Editing a minibinder against a bacterial ParB/Sulfiredoxin domain-containing protein

Target sequence: MSKKYIELPVKDWPNFEMSWDLTASAQHFSDDGISQDDFSLAYKEPLLIAWVKMHELDNALYGHSIRKKEEIWSIGCKDKVAKVIAYCVENKQMTPAHIQPHKSLNAITIIGGNHRLAVCRALELEIIPVLIERIYENDLKNIINVDRVEEAI

Starting binder, 92 residues: SVYIVNESYSAESQIARFLITARAFLKYADESEALLELAEEALEIVKKFIEREEKEDPGVLNDPQYNKLKSRYEKLERLAKRIRRELERRRQ

The two are predicted to dock like this:
């Protein structure tokens, strides 16, 4: 059960590596509580996968999307963080977080996946995949350095 | 609001984006409420248009394209109601 990870210091976590589900069919899982049908109403084509440096993403976050590594157990839902850890320990593939750049703010908000990003942050991952709408690809590239962009599988 | 302007998508897609973002921000009740109100206002306008069209031309009920459009807006209305219930629950 995932409850055993609640408030566990990062140094005491089991060893695991994040494994990413890059398929289009899994993308709705990035938005908690959103069915595939509801996701398809919002997004008429699969989201793109952008590989970004974790520190650049964090430095570009806006408002209540702003997070620090030390806040992993104090902001958000502890149960959800623990579930992400358990999921990764079981070697399951994780859907990337969903982000939205905002040109007018020169900043980025997290639409879904705050808890998987919190785990990425705690593990000090250097480069991670994120989901972004095609219409925002250039806006993202104007805010941070994007290592590469690819189509979902 | 930074979430309002995206002229490259249809009205239904814009409403759905407002709703998904409002749900994502449920812990930030004022911002979630603002996004939800935009979606609810747009949905009410669409609902009144649909009701008027069916009253003036009941034959539209036999048009498959019309029924698909109506079904998509009905799904959006259900999503909005679910998000509204959750937002109200968190404020209690």
């Amino acid at each position: 059960m995932s409850k055993k990870y609640i408030e566990l210091p990062v140094k005491d976590w089991p060893n695991f590596e994040m494994s990413w589900d890059l398929t289009a069919s899994a993308q709705h899982f990035s938005d908690d509580g959103i069915s595939q049908d509801d996701f398809s109403l919002a997004y008429k084509e699969p989201l793109l996968i952008a590989w970004v440096k974790m520190h650049e993403l964090d430095n570009a976050l806006y408002g209540h999307s702003i997070r620090k590594k030390e806040e992993i157990w104090s902001i958000g839902c502890k149960d959800k963080v623990a579930k992400v850890i358990a999921y990764c320990v079981e070697n399951k593939q994780m859907t990337p977080a969903h982000i939205q750049p905002h040109k007018s703010l020169n900043a980025i908000t997290i639409i879904g996946g705050n808890h998987r990003l919190a785990v990425c942050r705690a593990l000090e991952l250097e480069i991670i995949p994120v989901l972004i709408e095609r219409i925002y690809e250039n806006d993202l590239k104007n805010i941070i350095n994007v290592d590469r962009v690819e189509e979902a599988i | 609001s930074v979430y309002i302007v995206n002229e490259s998508y249809s009205a239904e897609s814009q409403i759905a984006r407002f709703l998904i973002t409002a749900r994502a921000f449920l812990k930030y009740a004022d911002e979630s409420e603002a996004l939800l109100e935009l979606a609810e206002e747009a949905l009410e306008i669409v609902k009144k248009f649909i009701e008027r069209e069916e009253k003036e031309d009941p034959g539209v009920l036999n048009d498959p394209q019309y029924n698909k459009l109506k079904s998509r807006y009905e799904k959006l209305e259900r999503l909005a109601k679910r998000i509204r219930r959750e937002l109200e629950r968190r404020r209690q």

In the starting model, the binder's helix 1 runs across the target from Lys44, past Leu41, Ala42, Tyr43, Ile34 and Ile111, to His64 and Arg67. Helix 4 of the binder lies against the target's Asp38 and Leu41. The site mixes hydrophobic side chains with charged ones, including the target's acidic Asp31, Asp32 and Glu133.

All structures and binding effects here come from computation, not experiment. Each mutant is made from the reference, meaning the best design so far, and replaces it only if predicted to be better.

1. The edits are S8N and E12I. The binder's Ser8, in a loop, has no lasting target contact, while Glu12 on helix 1 lies against the target's Lys44 and forms a salt bridge with it. Will the pair let the binder engage the target more strongly? Result: No, less strongly, by prediction. The mutant cannot be placed reliably on the target, so its contacts are unknown. Isoleucine cannot pair with a lysine's charge, which may matter, but the two edits cannot be separated.

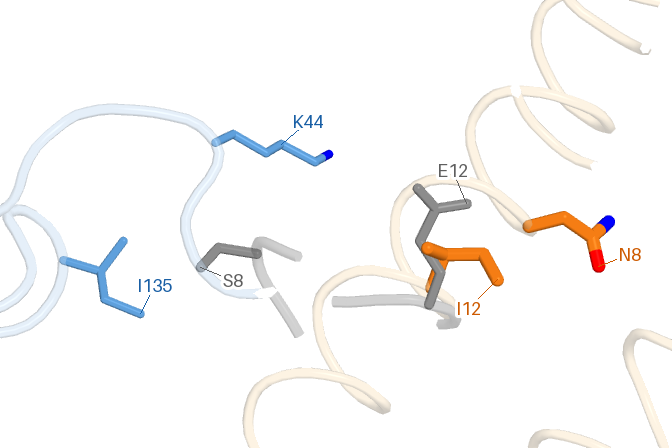
E12I and S8N with the target's Lys44 and Ile135, showing old side chains in gray, new ones in orange and target residues in blue. Here and below, any dashes link polar atoms that lie close in one sampled model; only those that persist from model to model count as bonds in the text.

2. This mutant combines S10N with E12I. The binder's loop residue Ser10 only grazes the target's Lys44, the salt-bridge partner of Glu12. Does this make it a better binder? Result: No, a far worse one is predicted, with no dependable binding arrangement. The recurrence of E12I casts suspicion on the lost charge pair, although the added asparagine could also contribute.

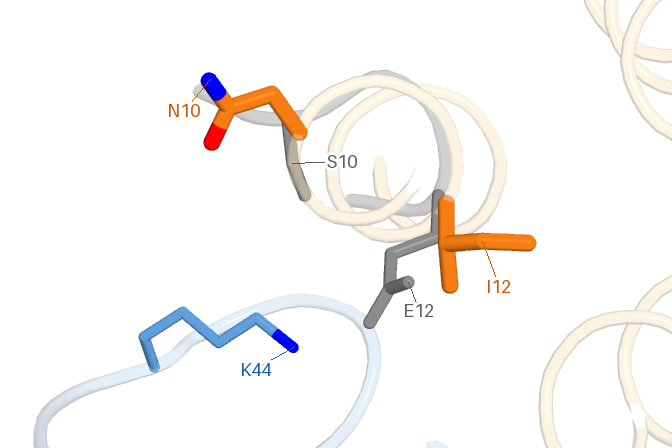
E12I and S10N beside the target's Lys44.

3. The edits are Y9W and E12W. The binder's Tyr9 rests against the target's Ile135, and Glu12 pairs with the target's Lys44. Are two tryptophans expected to increase affinity? Result: No; a large decrease is expected, and the complex becomes uncertain. Tryptophan offers more hydrophobic surface but needs room, so crowding, the missing negative charge or both may be responsible.

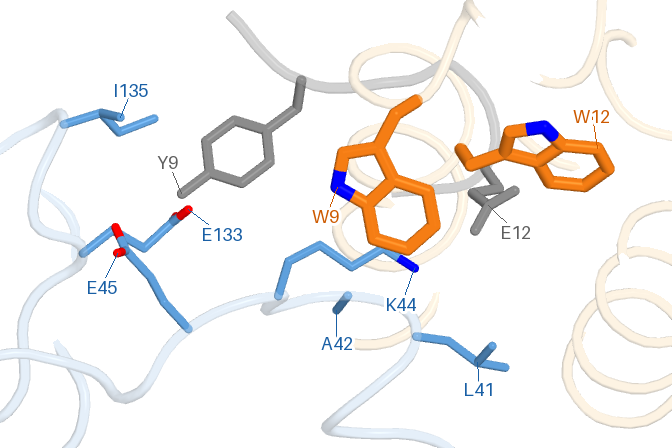
Y9W and E12W laid onto the reference's pose, near the target's Lys44, Glu45 and Ile135.

4. F25S changes a helix 1 residue of the binder whose ring leans on the target's His64. Will serine let the binder engage the target more strongly? Result: No, far less strongly in the prediction, which finds no reliable placement. This single edit shows that the position matters. Serine probably leaves empty the space that a large nonpolar ring fills.

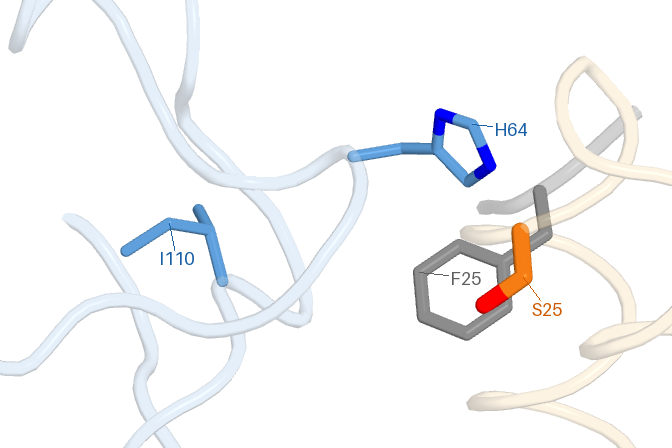
F25S with the target's His64 and Ile110.

5. Here F25S comes with Y28L. The binder's Phe25 and Tyr28 both touch the target's His64, and Tyr28 also hydrogen-bonds to the target's Arg67. Does the pair make a better binder? Result: No, the modelled binder is far worse and has no well-defined position. Leucine cannot make the tyrosine's hydrogen bond, but F25S alone already causes a large loss, so we learn only that Y28L does not rescue it.

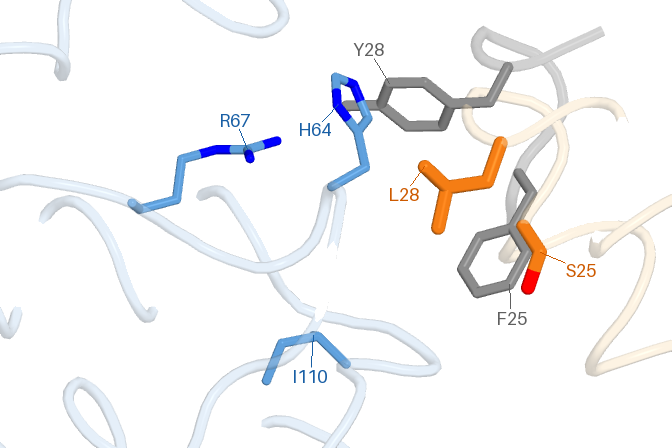
Y28L and F25S near the target's His64, Arg67 and Ile110.

6. E31I replaces the binder's Glu31, which hydrogen-bonds to the target's His64 from the end of helix 1. Is it expected to increase affinity? Result: No; a large decrease is expected, and the mutant's placement is unresolved. An isoleucine side chain cannot hydrogen-bond, and its branching suits a helix less well. The polar contact may help hold this end of the helix in place.

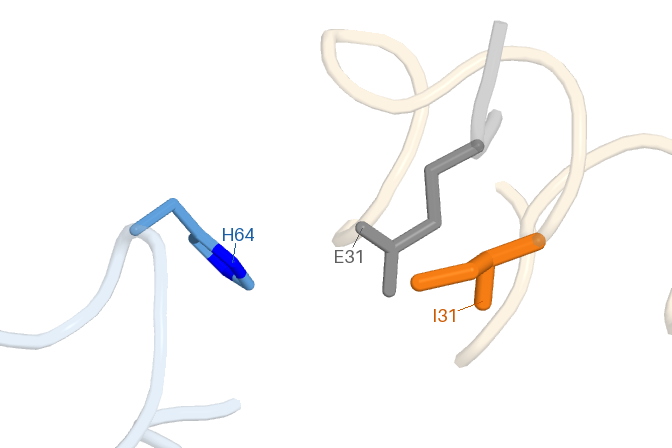
E31I next to the target's His64.

7. F25H puts a different ring in place of the binder's Phe25, a neighbor of the target's His64. Will histidine let the binder engage the target more strongly? Result: No, far less strongly, according to the prediction. No trustworthy complex emerges. Histidine is aromatic but smaller and more polar than phenylalanine. Together with the serine result, this suggests that the position needs hydrophobic bulk and that a ring alone is not enough.

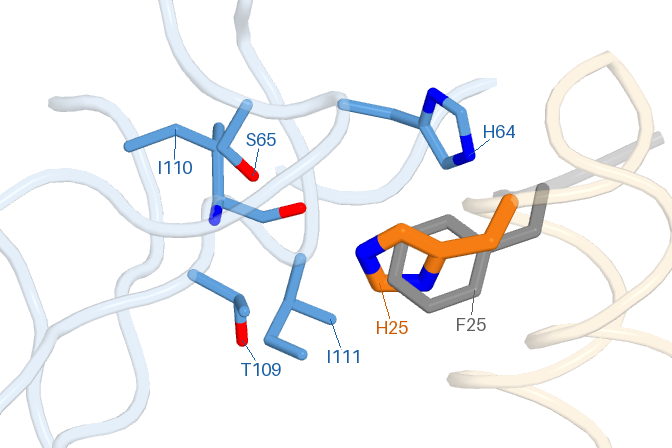
F25H among the target's His64, Thr109, Ile110 and Ile111.

8. The edits are K27R and R82Y. The binder's Lys27 on helix 1 just brushes the target's Gly76 and Cys77, and Arg82 on helix 4 forms a salt bridge with the target's Asp38. Do they make a better binder? Result: No, a far worse one is computed, without a credible pose. K27R keeps its charge while R82Y removes one, so the latter is the likelier cause, though this mutant cannot establish that.

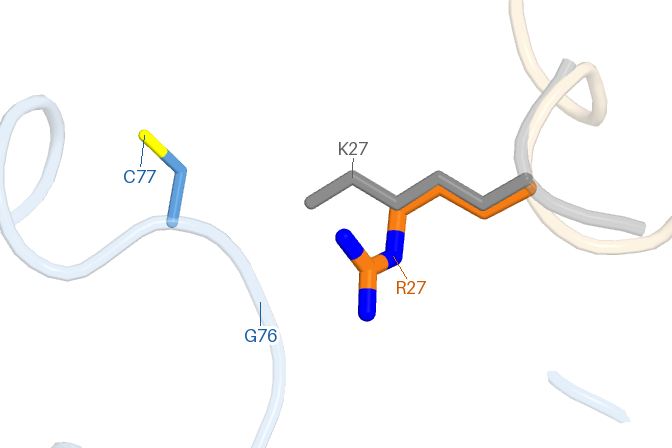
K27R near the target's Gly76 and Cys77.

9. This mutant carries E12L and R17D. The binder's Glu12 pairs with the target's Lys44, while Arg17 on helix 1 lies against the target's Tyr43 and Glu133, forming a salt bridge with the latter. Is affinity expected to increase? Result: No; a large decrease is expected, and the binder's position is uncertain. The edits remove the chemistry behind both charge pairs, and Asp17 would face another acid. Repulsion is plausible, but neither edit is isolated.

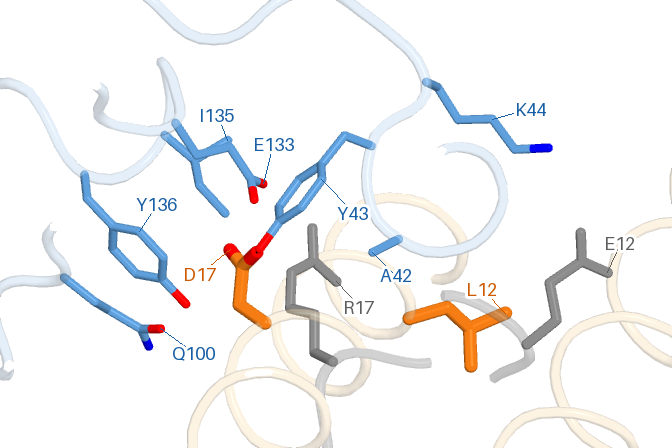
R17D and E12L with the target's Tyr43, Lys44 and Glu133.

10. The edits are A24R and Y28F. The binder's small Ala24 sits against the target's Ile111, and Tyr28 contacts the target's His64 and hydrogen-bonds to its Arg67. Will the binder engage the target more strongly? Result: No, far less strongly in the model, which cannot settle on a complex. A long, charged arginine may not fit against the isoleucine, and phenylalanine lacks the tyrosine's hydroxyl. Either could account for the loss.

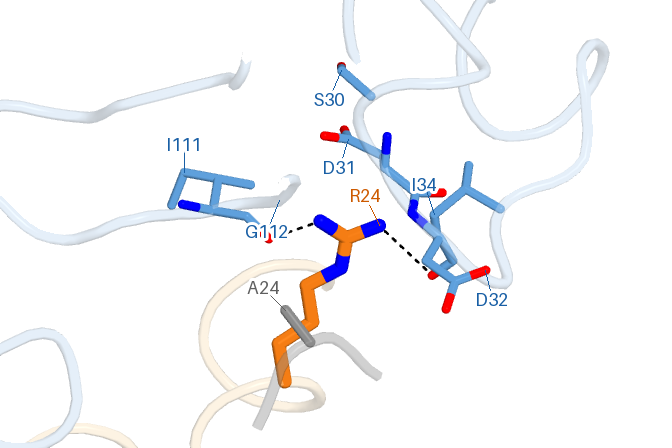
A24R near the target's Asp31, Asp32, Ile34 and Ile111.

11. R82Y now appears alone, at the binder residue that forms a salt bridge with the target's Asp38. Does it make a better binder? Result: No, the predicted binder is far worse and cannot be positioned with confidence. This edit is therefore enough to explain the loss in mutant 8, leaving K27R unjudged. Neutral tyrosine is probably a poor substitute for the positive charge that holds helix 4 to Asp38 in this pose.

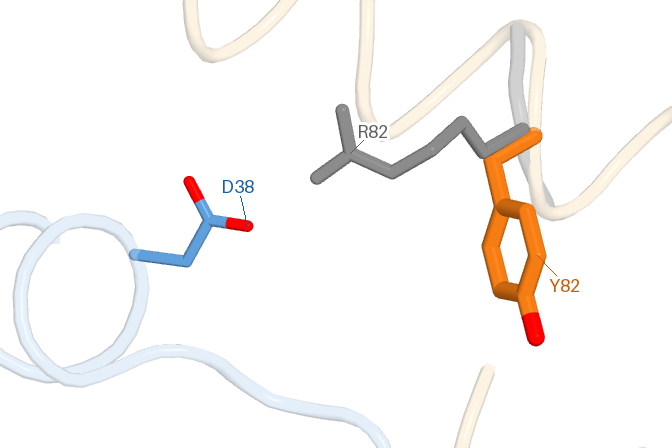
R82Y laid onto the reference's pose, beside the target's Asp38.

12. The edits are R17F and K75M. The binder's Arg17 touches the target's Tyr43 and pairs with its Glu133, and Lys75 on helix 4 lies against the target's Leu41. Are they expected to increase affinity? Result: Yes, a large increase is expected, and this mutant becomes the reference, carrying both edits forward. Phe17 rests against the target's Ala42, Tyr43 and Glu133 with no salt bridge, while Met75 has no persistent target contact. The binder also shifts on the target. Its Ile4 reaches the target's Tyr136, its Arg23 pairs with Asp31, and its Phe25 meets Thr109. The binder's Tyr9 leaves the target's Ile135, and its Glu12 leaves Lys44, so that salt bridge is dispensable here. The new seating may underlie the gain, but this mutant alone cannot say which edit produces it.

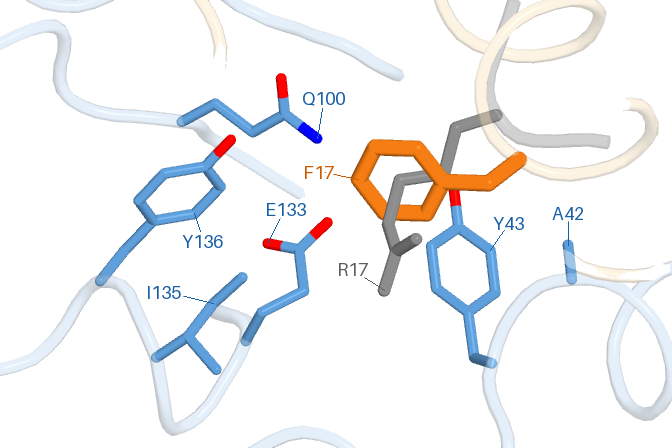
R17F with the target's Ala42, Tyr43 and Glu133.

13. L69F alters a helix 4 residue of the binder that touches the target's Leu41 in the current reference. Will phenylalanine let the binder engage the target more strongly? Result: No, far less strongly, the prediction says, and no reliable pose remains. Both side chains are hydrophobic, so shape is the likely issue. A larger, rigid ring may crowd Leu41 or disturb the binder's own helices.

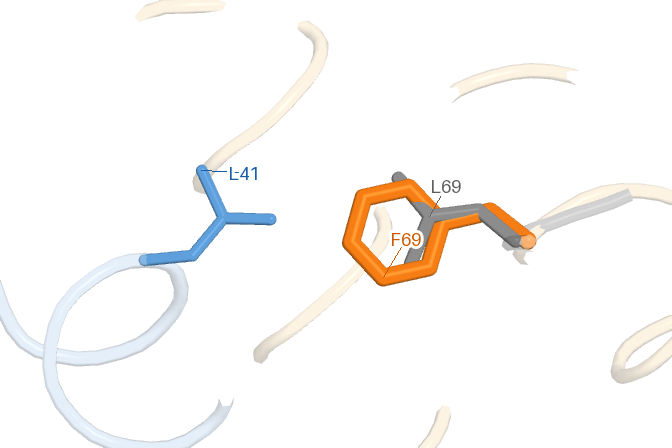
L69F laid onto the reference's pose, next to the target's Leu41.

14. The edits are I20T and F25M. The binder's Ile20 nestles against the target's Ile34 and Tyr43, and Phe25 now covers the target's Thr109 and Ile111. Do they make a better binder? Result: No, a far worse one is predicted, with its placement in doubt. Threonine is smaller and more polar than isoleucine, and methionine trades a flat ring for a flexible chain. Both could loosen the hydrophobic middle of the interface, in unknown shares.

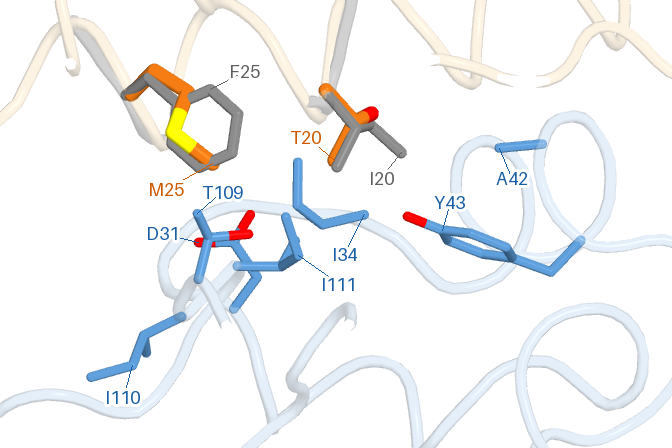
I20T and F25M laid onto the reference's pose, with the target's Ile34, Tyr43, Thr109 and Ile111.

15. R23E reverses a charge on the binder's helix 1, where Arg23 forms a salt bridge with the target's Asp31 and hydrogen-bonds to the backbone of its Asp32. Is it expected to increase affinity? Result: No; a large decrease is expected, and the model gives no dependable complex. Glutamate cannot donate that hydrogen bond, and the target's acidic loop probably repels it.

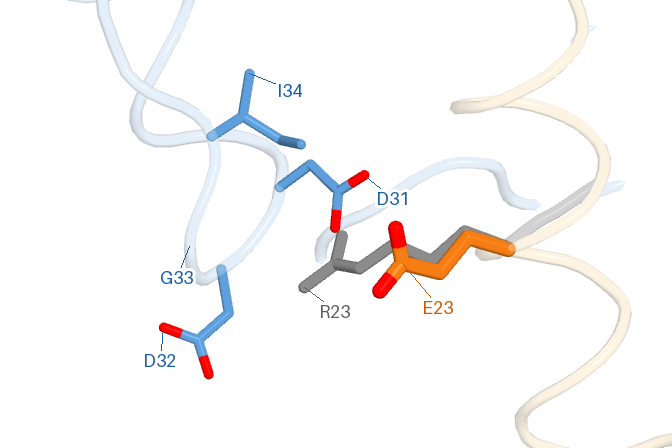
R23E laid onto the reference's pose, near the target's Asp31, Asp32, Gly33 and Ile34.

16. F17R returns the binder's position 17 to arginine, replacing the ring that lies against the target's Ala42, Tyr43 and Glu133. Will it let the binder engage the target more strongly? Result: Yes, more strongly by prediction, and this mutant becomes the reference. Arg17 keeps the same neighbors and restores the salt bridge to Glu133, probably because it offers both a long nonpolar stem and a charged tip. The binder's Val2 and Ile4 gain backbone hydrogen bonds to the target's His102 and Tyr136, respectively, and its Asn6 meets the target's Ile135. The binder's Arg23 and Lys27 lose their salt bridges to the target's Asp31. With Met75 retained, arginine beats phenylalanine, so the gain in mutant 12 traces to K75M.

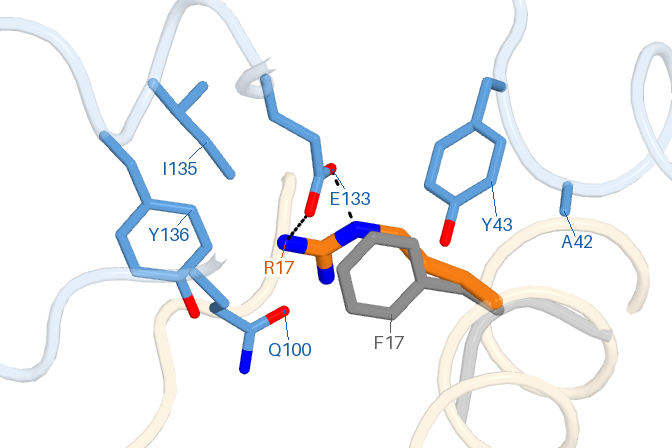
F17R with the target's Ala42, Tyr43 and Glu133.

17. V46A shortens a side chain on the binder's helix 2 that has no regular contact with the target. Does it make a better binder? Result: No, it is predicted to be about the same, and the reference stands. Ala46 also stays clear of the target. The binder's Arg23 gains contact with the target's Ile34 and its Leu38 with Leu105, while its Arg17 fits less closely against Glu133. A small change away from the interface is apparently tolerated.

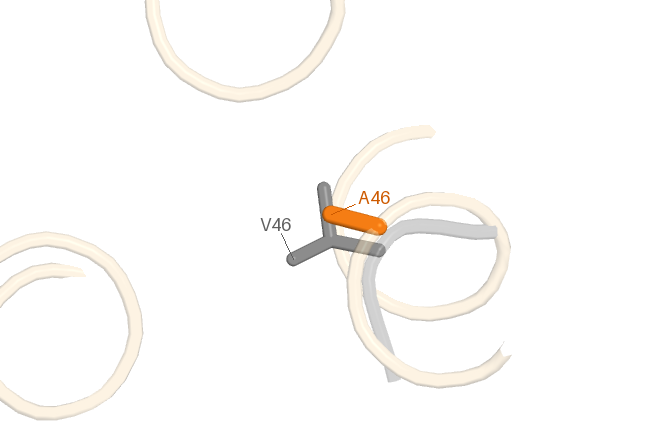
V46A, with no target residue close enough to be drawn.

18. The edits are R17I and Q65M. The binder's Arg17 lies against the target's Ala42 and Tyr43 and pairs with its Glu133, while Gln65 on helix 4 touches the target's Leu41. Is affinity expected to increase? Result: No; little or no change is expected, and neither edit is kept. Ile17 retains Ala42 and Tyr43 but loses Glu133, and Met65 still touches Leu41. The binder's Tyr9 loses a hydrogen bond to the backbone of the target's Lys44. Nonpolar contact at position 17 may do much of the work, or methionine may offset a loss there. Either way, the salt bridge is not indispensable.

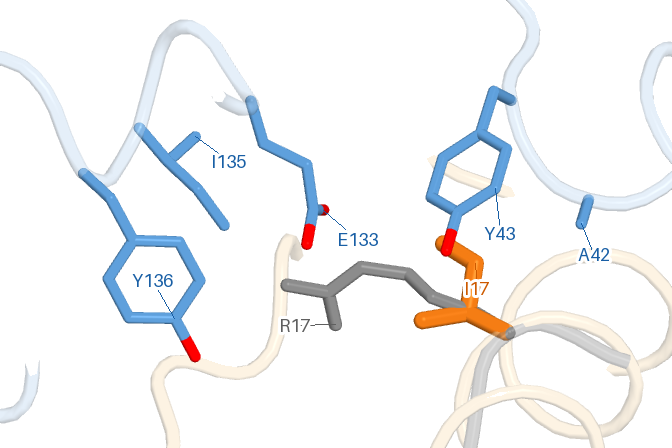
R17I near the target's Ala42, Tyr43 and Glu133.

The best design overall is mutant 16: SVYIVNESYSAESQIARFLITARAFLKYADESEALLELAEEALEIVKKFIEREEKEDPGVLNDPQYNKLKSRYEMLERLAKRIRRELERRRQ

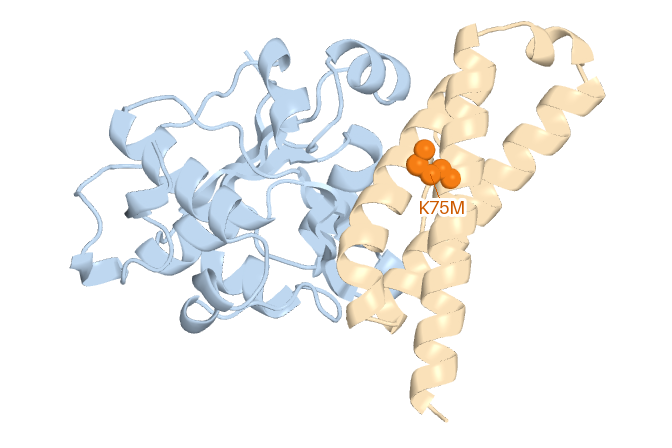
The final complex, with the target in pale blue, the binder in pale orange and the side chain that differs from the start as orange spheres.

This design differs from the start only by K75M, yet it has a confidently modelled interface and is predicted to bind far better. Met75 is not itself a steady contact, so the contacts do not explain the gain directly. Removing the lysine's charge near the target's Leu41 may let helix 4 settle differently.

The predictions favor a binder that lays a hydrophobic helix face across this target. Ala16 meets the target's Leu41 and Ala42, Ile20 its Ile34 and Tyr43, Ala24 its Ile111, and Phe25 its Thr109 and Ile111. The evidence is clearest for a large nonpolar ring at binder position 25. On helix 4, the predictions favor leucine at 69 against the target's Leu41, and methionine over lysine at 75. The binder's N-terminal loop adds backbone hydrogen bonds to the target's His102 and Tyr136.

Around this core, the predictions favor polar partners that match the target: binder Arg23 at the acidic Asp31–Asp32 loop, binder Glu31 at His64, and a positive charge facing Asp38, supplied by Arg82 at the start and Arg72 in the final model. At binder position 17, arginine covers the target's Ala42 and Tyr43 while reaching Glu133, although nonpolar residues can be accommodated. The changes to avoid are acids facing the target's acids, small or polar residues at 25, isoleucine at 31, phenylalanine at 69 and, at least in the starting pose, tyrosine at 82.